Side-chain swaps in a minibinder against a MoaD/ThiS family protein

The target is a MoaD/ThiS family protein from a Candidatus Bathyarchaeota archaeon.

Target sequence: MKICVRFVGWPASLFGKSYVWLFFENSPIILRKLLEKLELETGIKINLKDPNLVVLINGKLAEFIGGLNATLKDMDEVIITSISGGG

Starting binder: QSERDEDRRILEALARRVKRLIREAVREGKLSEEVAEELLRAIRKGSRFFSIHGGKIVEEAFEEFLREVLEKLRELQ

Backbone model:
């Protein structure tokens, strides 16, 4: 299966790109597995416990649907962005 | 505009109520501390996210989550 990961705001600068496709031999997977693969391919570790980091799965905060155990299926959209508290 | 301010107040009150009920469920032994901490962390991040990045879609997703948690807490009764 494949999942498109999009980066918006500060994460786009951190990863140096606006998106990446990740490919998996198994389906479904959990978000932990996706973040591990992202780290292997980019060298960048995403900490979901960071209060300023946001991972959206099909428009919902990952924390609302299981956090690291959130289920991902083929062609799901993952957005990694930040809570940009400007003040 | 004033309608969105009222929606935000209602959503914030719901979040406070759900957090209180989570803590009560832990004290009563109906919910583990580990699950409660995960829920409380999710609610805190959701509250910060909607307050900064707002909009009806974000607020509705947060409300849906809070009402799902509330329903599950009621099932523990």
């Amino acid at each position: 299966m494949k999942i498109c990961v999009r980066f918006v705001g500060w994460p786009a600068s951190l990863f140096g790109k606006s998106y990446v496709w990740l490919f998996f031999e198994n389906s479904p997977i959990i978000l932990r597995k996706l973040l591990e693969k992202l780290e292997l391919e980019t060298g960048i570790k995403i900490n979901l416990k960071d209060p300023n980091l946001v991972v959206l799965i099909n428009g919902k905060l990952a924390e609302f649907i299981g956090g690291l155990n959130a289920t991902l299926k083929d062609m799901d959209e993952v957005i990694i962005t930040s809570i940009s508290g400007g003040g | 505009q004033s309608e969105r301010d009222e929606d935000r107040r209602i959503l914030e009150a719901l979040a406070r109520r759900v957090k209180r009920l989570i803590r009560e469920a832990v004290r009563e032994g109906k919910l583990s501390e580990e699950v409660a901490e995960e829920l409380l962390r999710a609610i805190r991040k959701g509250s910060r996210f909607f307050s900064i990045h707002g909009g009806k879609i974000v607020e509705e997703a947060f409300e849906e989550f809070l009402r799902e948690v509330l329903e599950k807490l009621r099932e523990l009764q």

All structures and binding changes here are computer predictions, not laboratory measurements.

The first candidate carries K45E and A61G, and is predicted to bind far worse than the start, with no reliable pose. The binder's Lys45, on helix 2, normally hydrogen-bonds to the target backbone at Leu48, Asp50 and Leu53 and forms a salt bridge with target Glu63. Backbone carbonyls and a carboxylate suit a positive charge, so glutamate is probably repelled. Ala61 only grazes target Phe64, though glycine could also loosen helix 3.

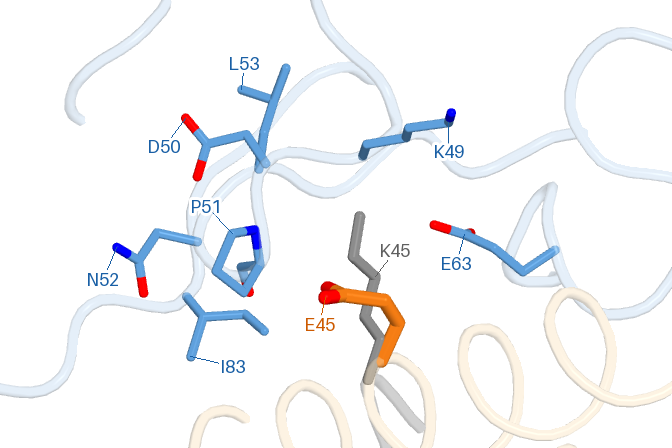
K45E on the earlier pose near target Asp50, Leu53 and Glu63, with the old side chain gray, the new one orange and target residues blue. Dashes in these pictures mark polar contacts in a single prediction; the discussion ignores those that don't recur across predictions.

With R48D and F65D, predicted affinity decreases sharply and the placement becomes uncertain. In the starting binder, Arg48 hydrogen-bonds to target Asn52 and the Pro51 backbone while resting on Ile83, and Phe65 lies against target Phe64. Aspartate offers neither arginine's hydrogen-bond donors nor phenylalanine's ring, so either swap could be responsible.

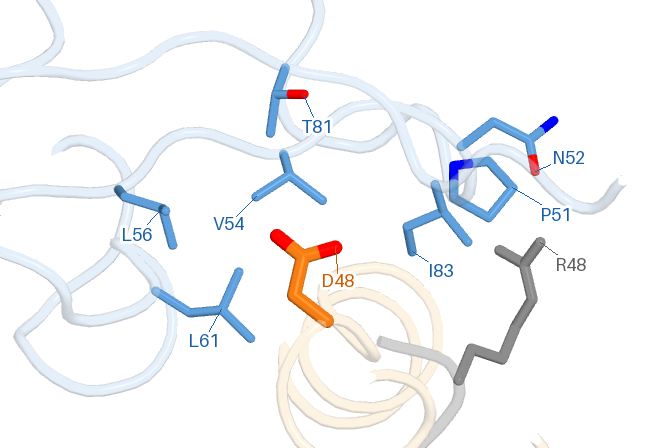
R48D overlaid on the earlier pose, beside target Pro51, Asn52 and Ile83.

Combining K45F, F49L and F62M makes the modelled interaction much weaker, leaving no dependable complex. Phenylalanine cannot supply Lys45's charge or hydrogen bonds. The binder's Phe49 covers a hydrophobic patch of target Val54, Leu56, Leu61 and Ile83, which leucine may fill less well, and Phe62 gives up a ring that meets target Phe64.

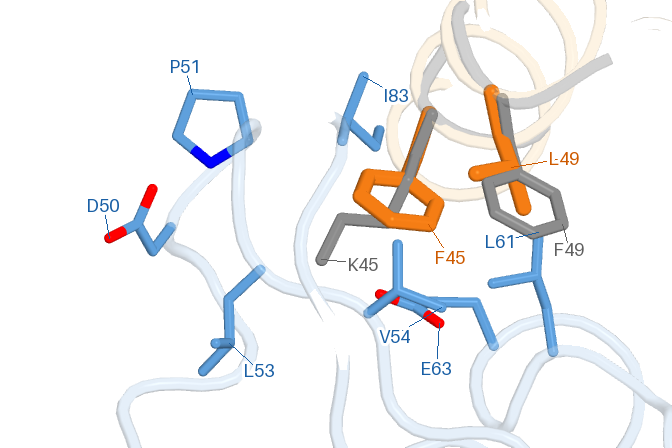
K45F and F49L on the earlier pose, with target Val54, Leu61 and Glu63.

The set R41T, K45Y, R48H and E64F is computed to be very unfavorable, and its binding mode is unresolved. It replaces the binder's Lys45 and Arg48 together, shortens the residue that lies along target Lys49, and removes Glu64, the salt-bridge partner of target Lys60. Losing so much charged and polar chemistry plausibly explains the result.

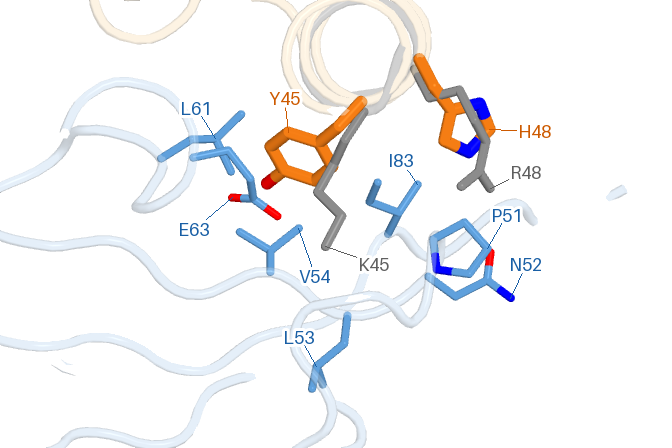
K45Y and R48H on the earlier pose, near target Asn52, Glu63 and Ile83.

A candidate with A42I, I57R and F65Y is predicted to bind better and becomes the current lead. On the target, Ala42's neighbor was Glu63, while the larger Ile42 reaches Phe64 too. Tyr65 keeps a ring on that phenylalanine, and the binder's Ala61 now settles against it. Arg57 forms a salt bridge with target Glu77, where isoleucine had no lasting contact. Better coverage of Phe64 may help, but the swaps share the credit.

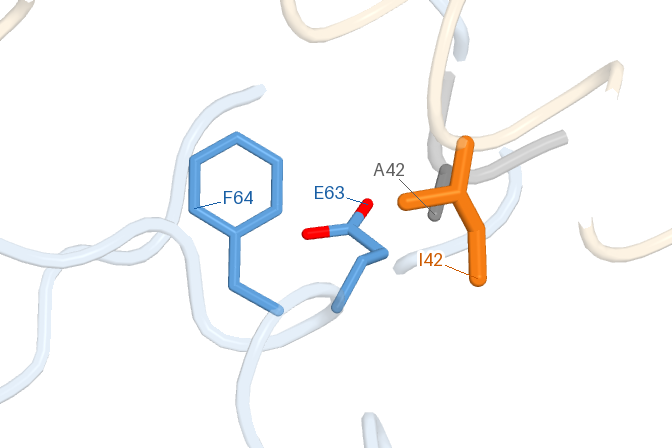
A42I next to target Glu63 and Phe64.

Predicted binding is much weaker after I42V, R48K, A61Q and Y65D. Val42 retains its partners, but Lys48 keeps only the contact with target Ile83, losing arginine's hydrogen bonds. Gln61 moves from target Phe64 to Gly59 and Lys60. Asp65 still touches Phe64 and pairs with Lys60, while the binder's Glu64 loses that salt bridge and Phe49 slips off target Leu61. Positive charge alone may not suffice at position 48.

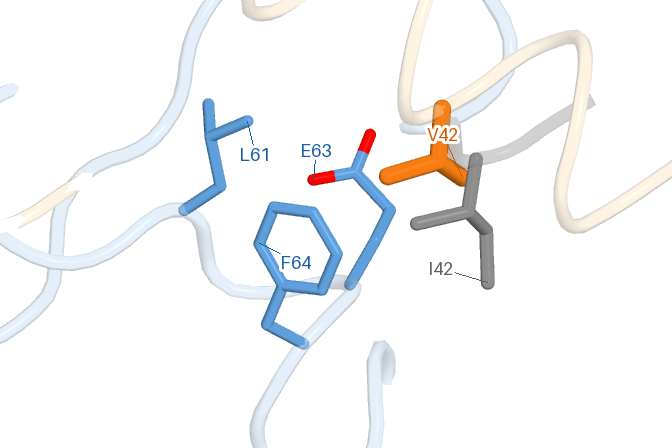
I42V with target Leu61, Glu63 and Phe64.

For G46F plus Y65H, the modelled interaction gets far weaker and no trustworthy pose emerges. The binder's Gly46 just brushes target Leu61 and Phe64, so a bulky ring may have no room there. Histidine also offers a smaller, more polar surface to target Phe64 than Tyr65 does.

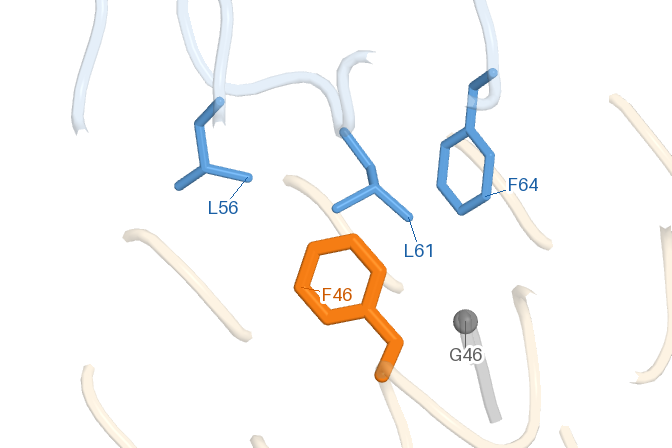
G46F near target Leu56, Leu61 and Phe64.

Predicted affinity increases with F50A and A61D, which are both carried into the current lead. Binder position 50 has no persistent target contact before or after. Asp61 keeps alanine's contact with target Phe64 and adds one with Lys60. An acid near a lysine is a reasonable match, although the model shows packing here rather than a salt bridge, and F50A could contribute indirectly.

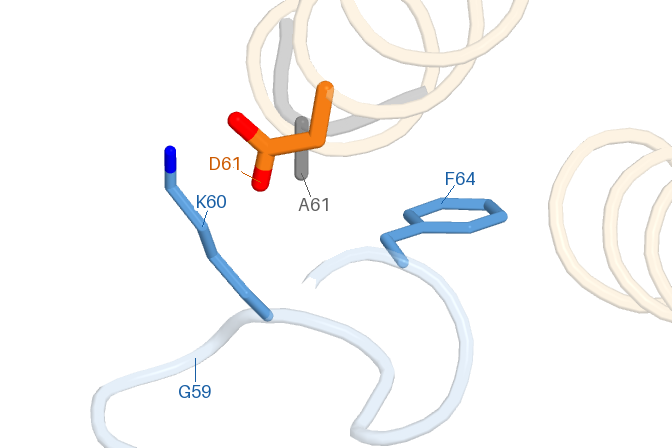
A61D beside target Gly59, Lys60 and Phe64.

The candidate bearing K45E, R48L, R57H and Y65P is predicted to bind much worse, without a credible pose. It reverses the charge facing target Glu63 and strips the hydrogen-bond donors from binder position 48. It also replaces Arg57, which in the current lead bonds to the backbone of target Asn58, and puts a helix-disrupting proline where tyrosine met target Phe64.

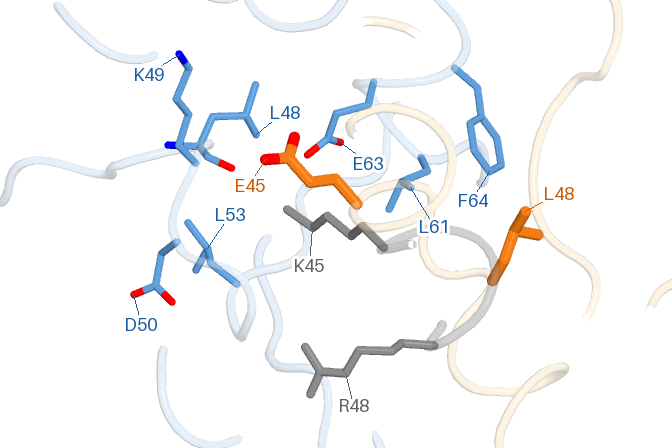
K45E and R48L on the earlier pose, with target Leu48, Asp50, Leu53 and Glu63.

Pairing E38Q with R48Y is computed to be strongly unfavorable, and the binder cannot be placed with confidence. Its Glu38 hardly touches target Lys49, so suspicion falls mainly on losing Arg48. A rigid tyrosine is unlikely to reproduce arginine's bonds to target Pro51 and Asn52.

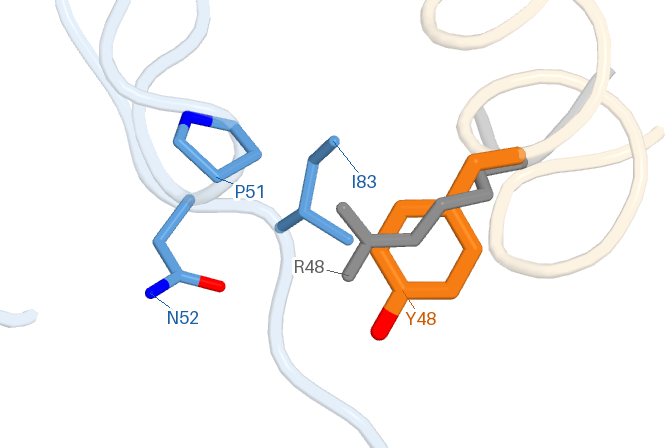
R48Y alongside target Pro51, Asn52 and Ile83.

With E38D, H53R, R57Y and Y65A, predicted affinity again decreases greatly, and the pose is uncertain. The binder's Glu38 and His53 are marginal, skimming target Lys49 and the loop around Ile83 respectively. The clearer losses are Arg57's bond to target Asn58 and Tyr65's ring against target Phe64, for which alanine seems a poor substitute.

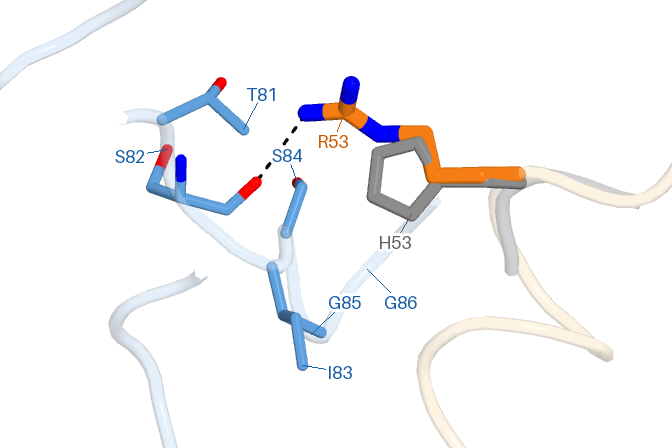
H53R by target Ser82, Ile83, Ser84 and Gly86.

The swaps I52A and F62K leave predicted binding far weaker, with no convincing arrangement of the pair. The binder's Ile52 rests on target Ile83 and Ser84, and Phe62 on target Phe64. Trimming one and putting a charge on the other probably sacrifices hydrophobic contact on both helices.

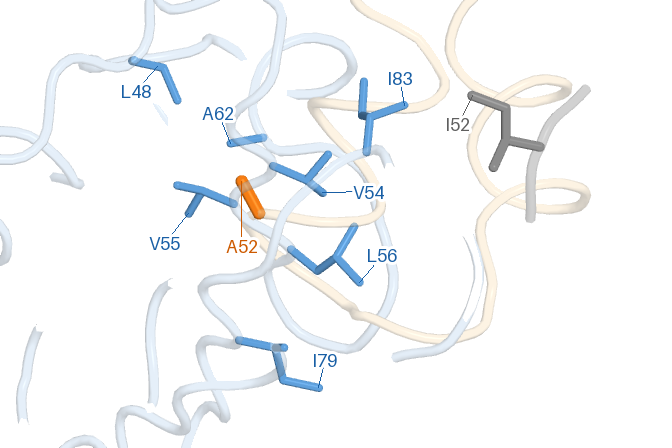
I52A on the earlier pose, with target Val54, Leu56 and Ile83.

A25L with I52V is computed to be favorable, and this candidate takes over as the current lead. Val52 still meets target Ile83 but drops the Ser84 contact, while position 25, on helix 1, stays clear of the target. The contacts do not explain the gain, though they suggest valine is big enough at position 52.

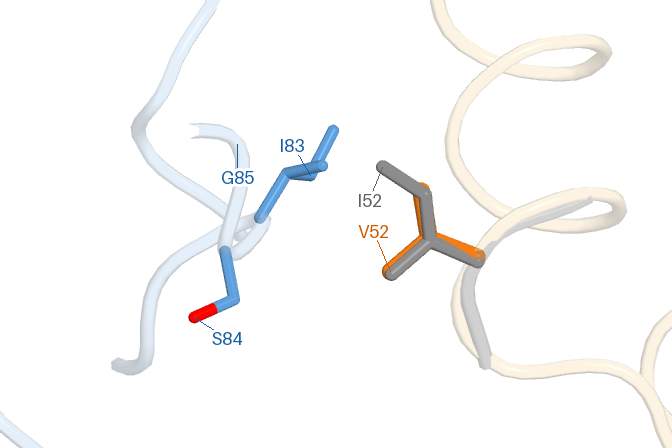
I52V near target Ile83, Ser84 and Gly85.

The modelled interaction gets much weaker with E38H, R48E, F49V and F62M. Glu48 loses arginine's hydrogen bonds and scarcely reaches target Pro51 and Ile83. Val49 holds on to target Leu61 alone, abandoning the rest of the hydrophobic patch. His38 has no steady partner, and Met62 stays on target Phe64. A new salt bridge from binder Asp61 to target Lys60 apparently cannot offset the losses on helix 2.

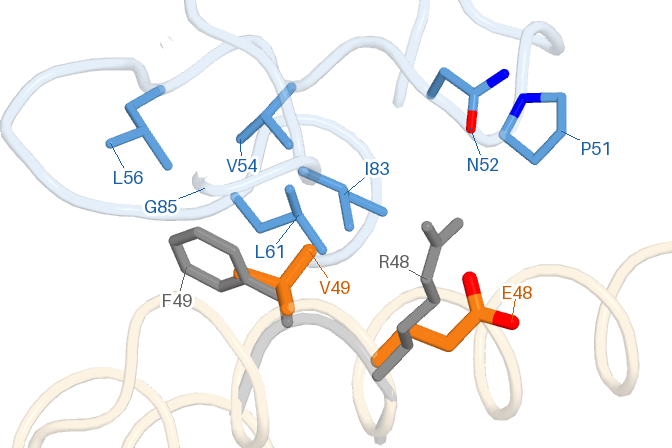
F49V and R48E facing target Asn52, Val54, Leu56, Leu61 and Ile83.

A candidate with K45R and G46S is predicted to bind far worse. Arg45 preserves the bonds to the target's Leu48 and Leu53 backbone and the Glu63 salt bridge, while its packing shifts from Glu63 to Pro51. Ser46 presses on target Phe64, and the binder's Ile42 and Asp61 lose their packing on target Phe64 and Lys60, respectively. Either larger side chain may be nudging the helices out of place.

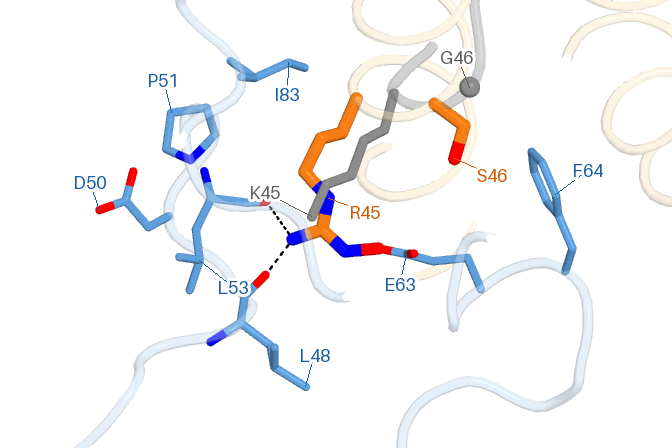
K45R and G46S with target Leu48, Leu53, Glu63 and Phe64.

After R48M and D61E, predicted binding is weaker. Met48 still lies on target Ile83 but cannot make arginine's hydrogen bonds, and Glu61 gains a salt bridge with target Lys60 while leaving Phe64. Elsewhere, binder His53 bonds to the target's Ile83 backbone as Val52 loses touch with that residue. Methionine's long, flexible chain may partly stand in for arginine, which would fit this milder setback.

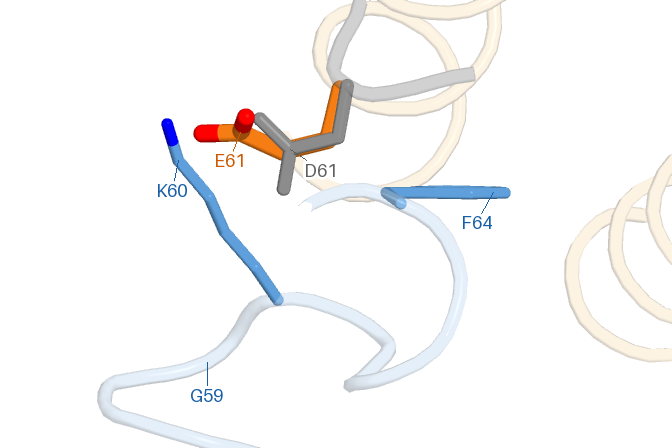
D61E near target Gly59, Lys60 and Phe64.

The combination Q1S, H53Q, G55T and V58A is predicted to bind better, so all four swaps enter the current lead. None of the new residues makes sustained contact with the target, and of the old ones only His53 grazed it, at Ser82 and Ile83. Any benefit is presumably indirect, perhaps through the binder's shape around the loop between helices 2 and 3.

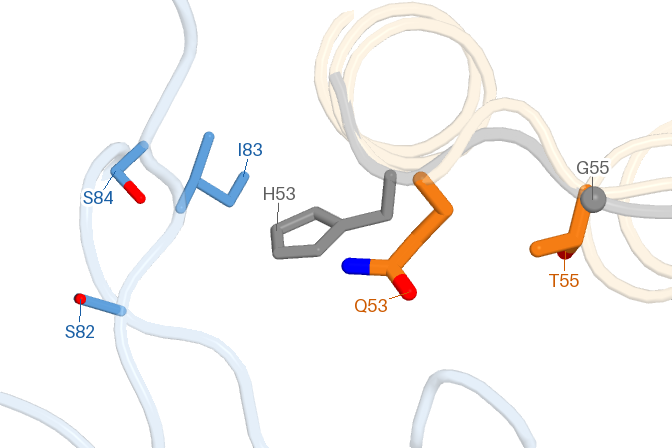
H53Q and G55T with target Ser82, Ile83 and Ser84.

Adding S51R and E59Y leaves predicted affinity essentially unchanged, and neither swap is kept. These binder positions, on helices 2 and 3, have no regular target partner before or after, which fits the neutral result.

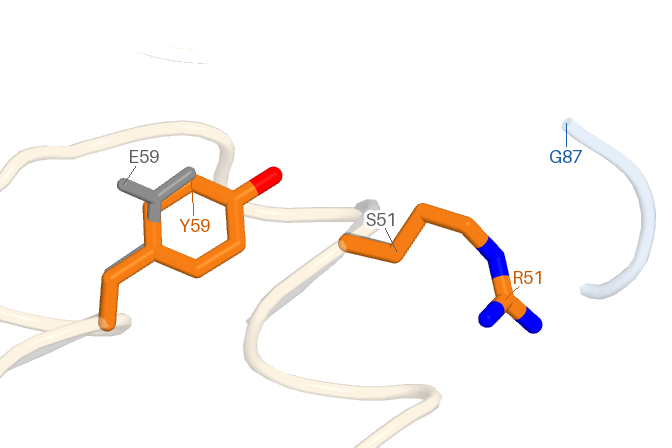
S51R and E59Y with target Gly87.

With R41Y, R48Y, D61I and Y65L, the modelled interaction gets far weaker and lacks a reliable pose. In the current lead, Arg41 lies along target Lys49 and forms a salt bridge with Glu63, which tyrosine cannot do. The candidate also gives up Arg48's hydrogen bonding, the acid beside target Lys60 and a ring on target Phe64, so no single cause stands out.

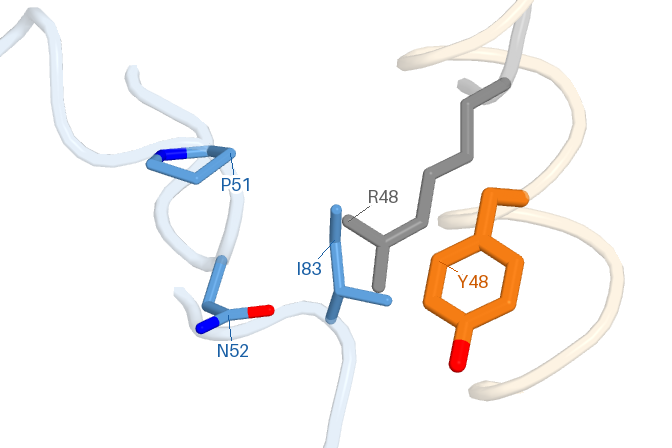
R48Y near target Pro51, Asn52 and Ile83.

The best design overall carries Q1S, A25L, A42I, F50A, I52V, H53Q, G55T, I57R, V58A, A61D and F65Y. It is predicted to bind far better than the start, with a confidently modelled interface.

Final binder: SSERDEDRRILEALARRVKRLIRELVREGKLSEEVAEELLRIIRKGSRFASVQGTKRAEEDFEEYLREVLEKLRELQ

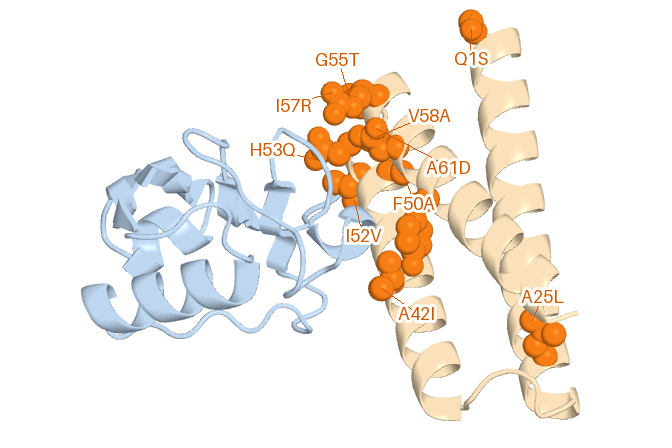
The final complex, with the target pale blue, the binder pale orange and side chains that differ from the start as orange spheres.

The predictions favor a binder whose helix 2 presents Lys45 to the target's Leu48 and Leu53 backbone and Glu63, Arg48 to target Pro51 and Asn52, and Phe49 to the hydrophobic patch of Val54, Leu56, Leu61 and Ile83. Every candidate altering one of these three is computed to be worse, though always alongside other swaps. In support, binder Arg41 also pairs with target Glu63, and a modest hydrophobic residue at 52 meets the target's Ile83–Ser84 loop.

Around target Phe64, the predictions favor isoleucine at binder position 42 and aromatic rings at 62 and 65, with Asp61 and Glu64 facing target Lys60. They argue against acids at 45 or 48, smaller side chains at 49, anything larger than glycine at 46, and trading hydrogen bonds or hydrophobic packing for an extra salt bridge.